# Antibody Fv variants against an HxlR family regulator

A glutamate in a loop just past a helix is the most distinctive residue of this site, with side chains from both antibody chains gathered around it. The target is an HxlR family transcriptional regulator from Actinomycetes, and the binder is an Fv. All structures and outcomes here come from computer prediction, and none is measured in a laboratory.

Target sequence: MVTKQFEGLPEDADLRRADSLAREIFSDIANKWALLIIEALSERTLRFNELRTEVQGISHKMLTQNLRMLERNGLVEREVYPTVPPRVEYTLTEPGQGLRATVDAMCDWTQRYLRDIEAARRR

Starting design: VH: QVQLKESGPGILQPSQTLSLTCSFSGFSSKLSSTITSWIRQPSGKGLEWLAHILFENLKSYNPSLKSRLKISKDTSNNQVFLKITSVDTADTATYYCVQIQRQYWGQGTSVTVSS VL: DIVLTQSPGSLAVSLGQRATISCRASESVYSFYGARFHWYQQKPGQPPKLLIYRARFRDSGIPDRFSGSGSRTDFTLTINPVEADDVATYYCQQSLGFIYTFGAGTKLEIK

In silico complex, binder last:
Amino acid sequence: MVTKQFEGLPEDADLRRADSLAREIFSDIANKWALLIIEALSERTLRFNELRTEVQGISHKMLTQNLRMLERNGLVEREVYPTVPPRVEYTLTEPGQGLRATVDAMCDWTQRYLRDIEAARRR
Amino acid sequence: QVQLKESGPGILQPSQTLSLTCSFSGFSSKLSSTITSWIRQPSGKGLEWLAHILFENLKSYNPSLKSRLKISKDTSNNQVFLKITSVDTADTATYYCVQIQRQYWGQGTSVTVSS
Amino acid sequence: DIVLTQSPGSLAVSLGQRATISCRASESVYSFYGARFHWYQQKPGQPPKLLIYRARFRDSGIPDRFSGSGSRTDFTLTINPVEADDVATYYCQQSLGFIYTFGAGTKLEIK
């Protein structure tokens, strides 16, 4: 049946892309800077220097690299306003807010089982 | 410059549904990217949060009022809506809408539920 | 629900002196990266205005005589020195899990 050749259902192809993408995103955000930036933006739209203040200890280079990665992954939106000098602001996107909620749930899990996890790691 | 304005009925009777509208004007970052909240304040009293809408499929409600609240948005018209069903006199307050990320507050709209 | 207990309910402070307002949370207000805890100022006839976010960061345009501190469940807003423009009601607020609760407020007056 050549005319009805279906290279995986659209639903199946979407699931495979989602699984591959999840692995890439988890790899990209598996650092404290990315997670701190997501939290700082969870309730606020911030400029670069405001983010540096909130994410204490982050270098200019690390903030730049992480913001580019987050923007590339569609988790952060960069907006440029035509002021003098130009005002650049960062906001979480809808996928970014979804990921932030997932990170919060992971943190809740860690807090809930802290004693058990610490005990296991001390062996 | 972004402005928020609340509008509502002013006066209601008990058991009616309170419908509130928050309208955004001025510079518009996309309404679809903003967090809009409703917060109320009875005269001479403190603040009570009611609801957030982040996106149509991502909303948050005050747990003690959740069964009576519905929040929604219309990004085409830059509006956010709140409904509160089965009002009583305890719902008498000034109602504010707020864009959380930049802390833009409306001036508030007064609602009185008279018995 | 996380309950915020604010104290005192009101306070009168001389111009140029320090004002201290406390807020206690019934349970932790910390996410993975810090406190989801904030301070607002409200003057009569106006909407609330954010002063301090994440317990210690001043919002844009807030003078440095406003400062926030605290940890775990006990938080403090300090105004030093107090000026006439600071006559207002101050609210603590927590935002953990995108569920907001407010303290009952502290009314600051000049004596």

Numbering is sequential along each chain. Binder residues are marked VH or VL, and unmarked residues are the target's. The central glutamate is Glu43, in an acidic surface that includes Glu39, Glu54, Glu77 and Glu94. Each variant is made from, and compared with, the best design so far, called the working design.

1. VL Ser95→Arg, in CDR-L3, replaces a hydrogen bond donor to Glu43. The variant ranks worse and is dropped. Arginine forms a salt bridge with Glu43, but contacts with Tyr81, Glu77 and Ser42 disappear elsewhere. The long side chain may shift the Fv enough to cost more than the charge pair returns.

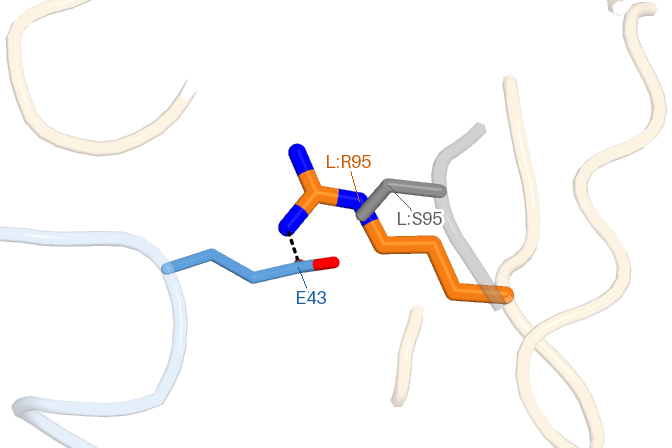
VL Ser95→Arg beside Glu43, with the old side chain gray, the new one orange and target residues blue. Throughout, dashed lines are the polar contacts of just the one model drawn; the description keeps to bonds found in a majority of the models.

2. VL Phe32→Val shrinks a CDR-L1 side chain that rests against Leu35 and Cys107. Predicted binding is essentially unchanged, and the edit is not kept. Valine retains Cys107 and loses Leu35, suggesting that a smaller hydrophobic group suffices here.

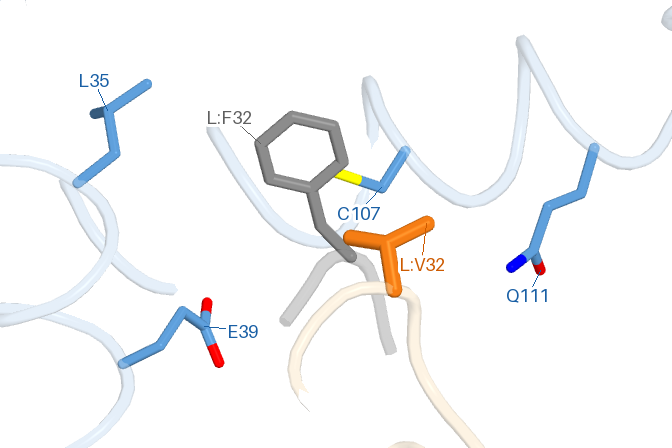
VL Phe32→Val with Leu35, Glu39 and Cys107.

3. VH Ile100→Phe enlarges a CDR-H3 residue that only grazes Glu43. The variant is less likely to bind, by the model, and is discarded. No reliable arrangement of the complex emerges, so contacts cannot explain the result, though the ring may be too bulky.

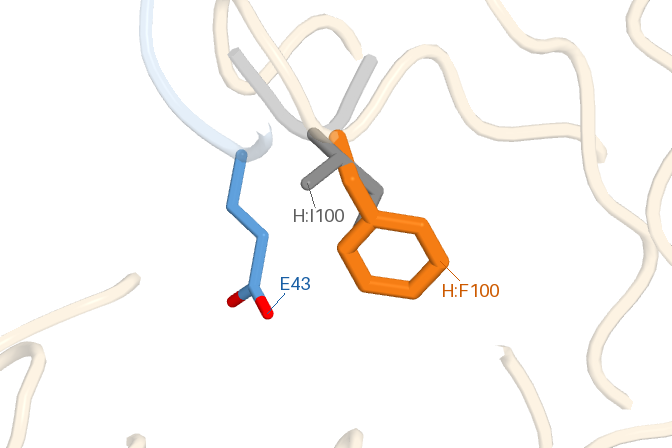
VH Ile100→Phe near Glu43.

4. VL Ser95→Gly removes the side chain that hydrogen-bonds to Glu43. The variant ranks about the same, and serine stays. Glycine makes no lasting contact, but VL His38 now hydrogen-bonds to Glu43 and may compensate.

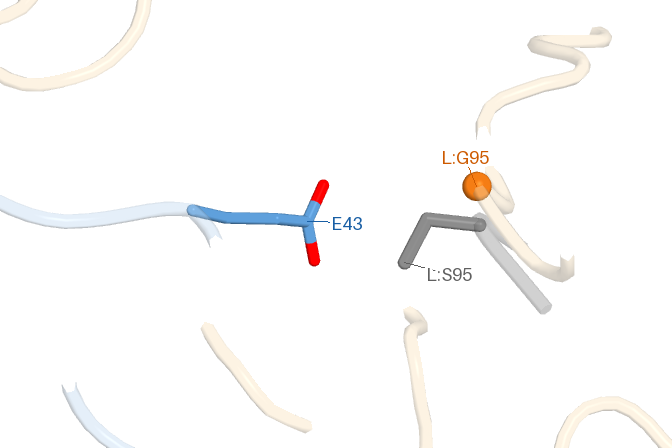
VL Ser95→Gly near Glu43.

5. VL Phe98→Ile changes a CDR-L3 ring lying against Glu43 and Arg100. Predicted binding is weaker, so phenylalanine remains. Isoleucine merely brushes Arg100, and the hydrogen bond from VH Ser33 to Glu77 is lost. A flat ring probably covers these long side chains better than a branched group can.

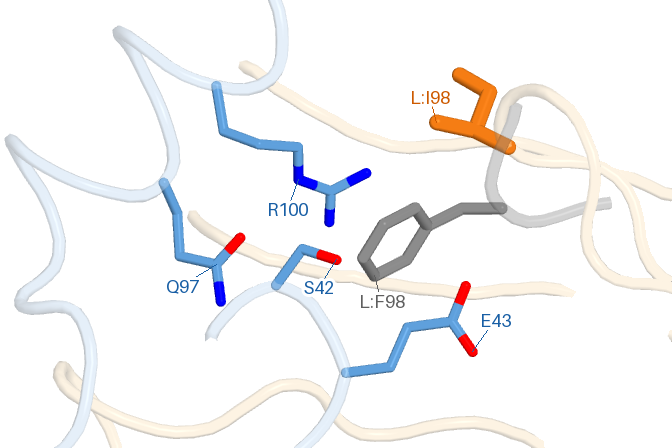
VL Phe98→Ile with Glu43 and Arg100.

6. VL Arg36→Asp and VL Tyr100→Gln come together. The CDR-L1 arginine forms salt bridges with Glu39 and Glu43 and a hydrogen bond with Ser42, while the CDR-L3 tyrosine hydrogen-bonds to Glu43. The predicted effect is strongly negative, and neither edit is kept. The model cannot place the Fv with confidence. Reversing a charge beside glutamates is a plausible cause, although the edits cannot be separated.

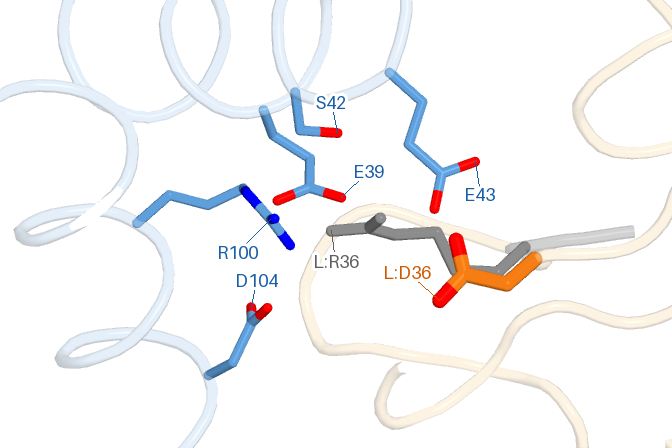
VL Arg36→Asp with Glu39, Ser42 and Glu43.

7. VL Tyr100→Phe removes only the hydroxyl that bonds to Glu43. The predicted effect is neutral, and tyrosine stays. Phenylalanine has no persistent target contact, VH Phe27 leaves Tyr81, and VL His38 again bonds to Glu43. The hydroxyl appears dispensable when another donor is available.

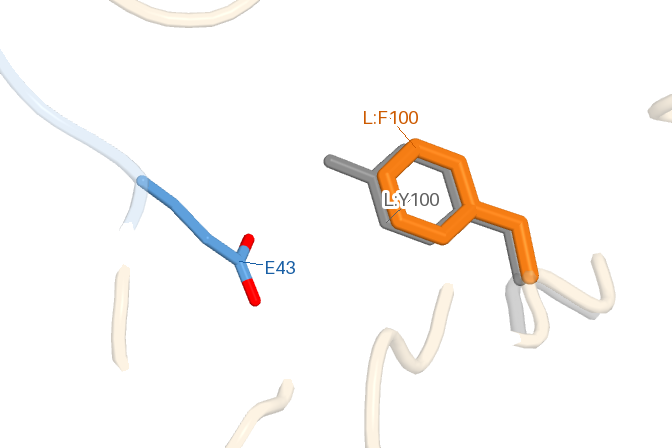
VL Tyr100→Phe near Glu43.

8. VH Phe55→Leu and VH Asn57→Arg alter CDR-H2, where the ring contacts Thr93, Glu94 and Gln97 and the asparagine just reaches Glu94. The pair ranks level with the working design and is set aside. Leucine retains only Glu94, with which the arginine forms a salt bridge. Elsewhere, VL Tyr33 gains Glu54 and the Val55 backbone, VL His38 gains Glu43, and VH Phe27 loses Tyr81. These gains and losses may cancel.

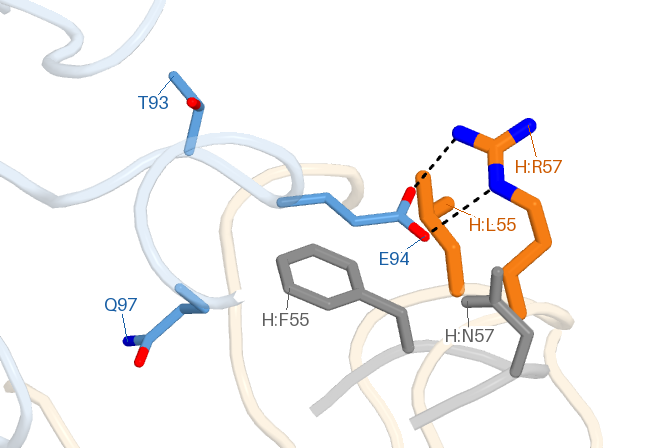
VH Phe55→Leu and VH Asn57→Arg with Thr93, Glu94 and Gln97.

9. VL Ser95→Asp puts a carboxylate in place of the hydroxyl bonded to Glu43. Predicted binding is greatly reduced, and the edit is dropped. No dependable complex is modelled, probably because the neighbouring acids repel. Taken with glycine and arginine, this suggests that the position suits a small, uncharged residue.

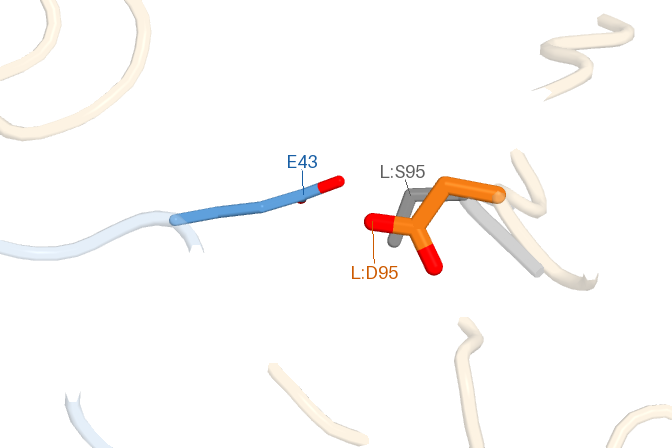
VL Ser95→Asp near Glu43.

10. VL Phe98→Thr swaps the ring against Glu43 and Arg100 for a small polar group. The variant ranks worse and is not retained. Threonine makes no consistent target contact, and a new bond from VL His38 to Glu43 does not make up the difference. As with isoleucine, lost ring coverage is the likely reason.

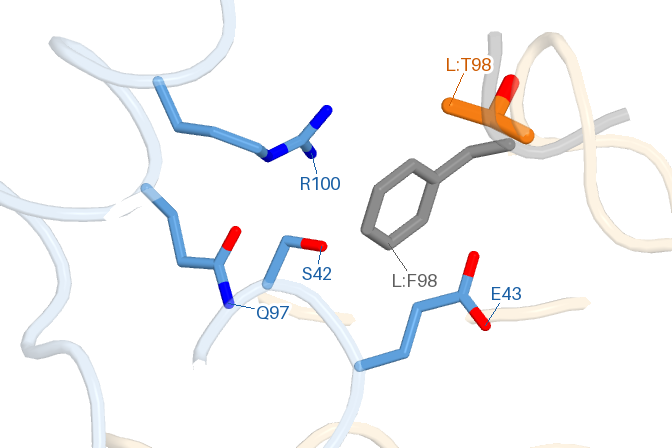
VL Phe98→Thr with Glu43 and Arg100.

11. VH Leu58→Pro changes a CDR-H2 residue in faint contact with Gln97, and VL Arg36→Gln neutralizes the partner of Glu39, Ser42 and Glu43. Predicted binding is reduced, and both edits are discarded. Proline has no stable contact, glutamine only skims Glu43, and contacts with Glu77, Thr45 and Leu36 fall away elsewhere. The missing salt bridges could explain this, but so could proline's constraint on the loop.

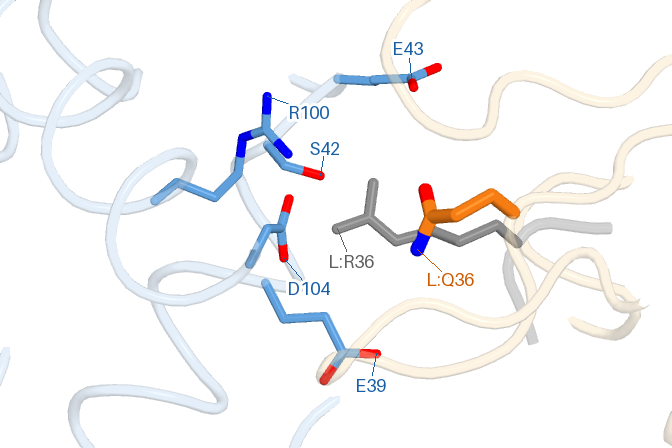
VL Arg36→Gln with Glu39, Ser42 and Glu43.

12. VH Ser33→Asn lengthens a CDR-H1 residue that hydrogen-bonds to Glu77, on a target strand. Predicted binding is improved, and this becomes the working design. Asparagine keeps that bond and also lies against Thr93, while VH Leu58 settles onto Gln97 and VH Phe27 leaves Tyr81. The amide seems to add reach without giving up the polar pairing.

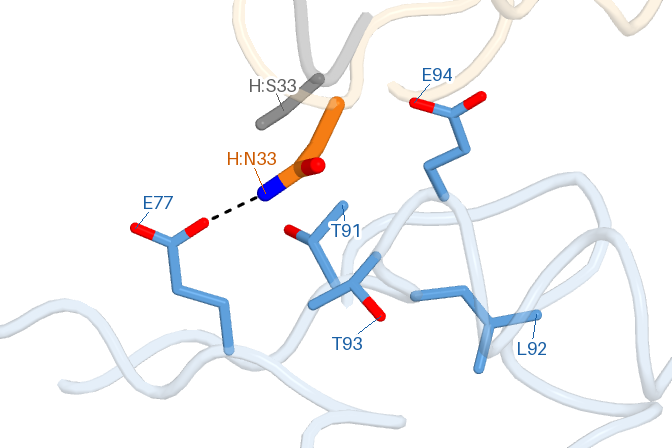
VH Ser33→Asn with Glu77, Thr93 and Glu94.

13. VH Phe55→Asn replaces the ring, which now contacts Glu94 and Gln97. The variant is more likely to bind, by the model, and is carried forward. Asparagine both touches and hydrogen-bonds to Glu94. VH Leu54 also gains Glu94 and VL Leu50 gains Arg44, while VH Gln101 loses its packing against Thr45. An amide can donate a hydrogen bond to a carboxylate, as phenylalanine and leucine cannot, which may explain the gain.

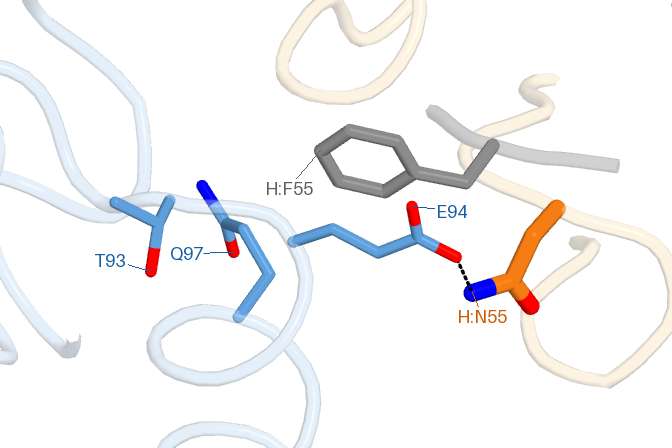
VH Phe55→Asn with Thr93, Glu94 and Gln97.

14. VL Ser31→Arg and VL Gly34→Met change CDR-L1 residues that make no sustained target contact in the working design. Predicted binding is stronger, and both edits are kept. Arginine forms salt bridges with Asp104 and Asp108 and touches Cys107, while methionine lies across Leu36, Glu39 and Ala40. VL Phe32 gains Val103 and VH Ser29 bonds to Glu79, but VL Tyr33 leaves Leu36 and Glu39, and VL Leu50 leaves Arg44. Charge pairing and nonpolar coverage both suit these helices, so either edit or both may be responsible.

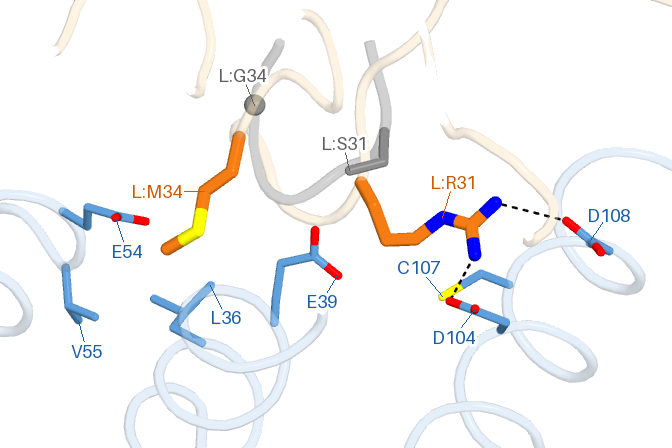
VL Ser31→Arg and VL Gly34→Met with Leu36, Glu39, Asp104, Cys107 and Asp108.

15. VH Leu58→Trp enlarges a side chain resting on Gln97. The variant ranks about the same, so leucine remains. Tryptophan makes only glancing contact with Gln97 and Arg100. VH Ile35 loses Gln97, while VH Gln101 gains a backbone hydrogen bond to Arg44. The extra bulk apparently finds no snug fit.

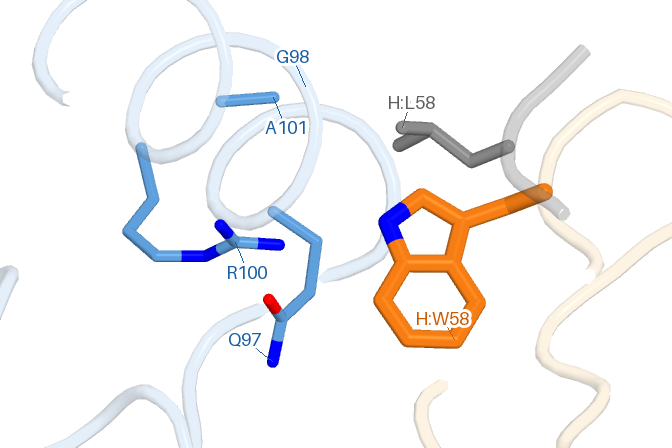
VH Leu58→Trp with Gln97 and Arg100.

16. VH Ile35→Leu moves the branch point of a CDR-H1 residue that contacts Gln97. Predicted binding is about unchanged, and the edit is not adopted. Leucine gives up Gln97 for a light touch on Ser42, and the bond from VH Ser29 to Glu79 disappears. Neither lost contact seems decisive.

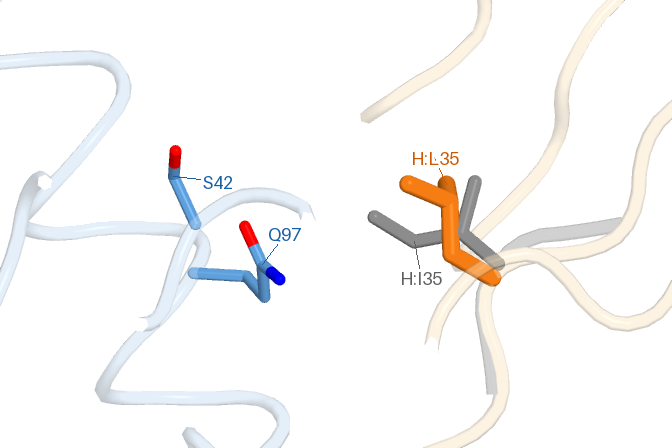
VH Ile35→Leu with Ser42 and Gln97.

17. VH Ser32→Tyr changes a CDR-H1 residue at the fringe of Glu94. It comes with VL Arg54→Lys in CDR-L2, where arginine forms a salt bridge with Glu54 and hydrogen-bonds to Ser42 and the Glu39 backbone. The predicted effect is neutral, and neither edit is kept. Tyrosine stays peripheral, while lysine preserves the salt bridge and bonds to the Ala40 backbone instead. VL Tyr33 picks up Leu36 and Gln56. Retaining the positive charge may be what makes the swap tolerable.

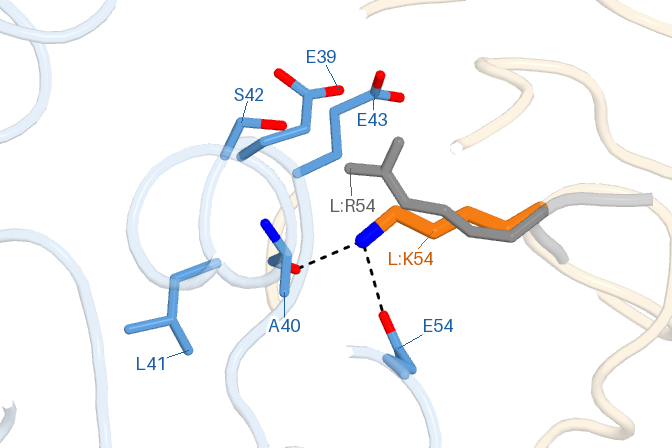
VL Arg54→Lys with Glu39, Ala40, Ser42 and Glu54.

The best design overall is variant 14, which carries VH Ser33→Asn, VH Phe55→Asn, VL Ser31→Arg and VL Gly34→Met. It ranks far better than the start, and its interface is predicted with confidence.

Final design: VH: QVQLKESGPGILQPSQTLSLTCSFSGFSSKLSNTITSWIRQPSGKGLEWLAHILNENLKSYNPSLKSRLKISKDTSNNQVFLKITSVDTADTATYYCVQIQRQYWGQGTSVTVSS VL: DIVLTQSPGSLAVSLGQRATISCRASESVYRFYMARFHWYQQKPGQPPKLLIYRARFRDSGIPDRFSGSGSRTDFTLTINPVEADDVATYYCQQSLGFIYTFGAGTKLEIK

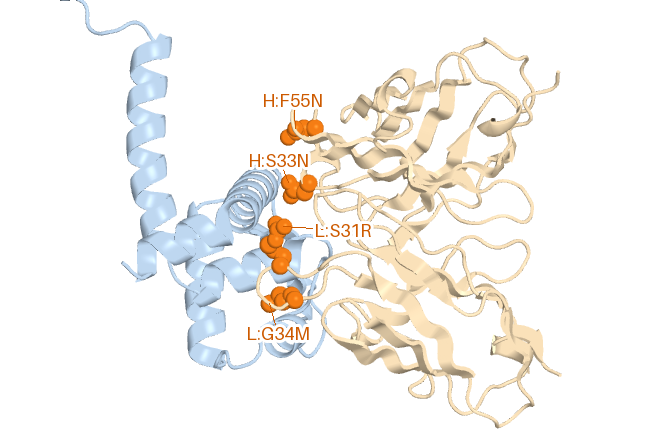
The final complex, with the target pale blue, the binder pale orange and side chains that differ from the start as orange spheres.

The predictions favor a binder that meets this acidic surface with well-placed donors and positive charges. The clearest single-edit gains come from asparagine at VH 33, facing Glu77 and Thr93, and at VH 55, facing Glu94. Arginine at VL 31, toward Asp104 and Asp108, and methionine at VL 34, over Leu36 and Ala40, are supported as a pair. Around Glu43, the model prefers a small neutral residue at VL 95 and the phenylalanine ring at VL 98, which rests on Arg100.

Other modelled salt bridges join VL Arg36 to Glu39, VL Arg54 to Glu54, VH Arg102 to Glu79 and Glu89, and VL Asp59 to Arg44, though none is tested alone. VH Gln101 pairs backbone to backbone with Thr45, also untested. The predictions count against acids near Glu43, arginine at VL 95, phenylalanine at VH 100, smaller side chains at VL 98 and, less certainly, removing the positive charge at VL 36.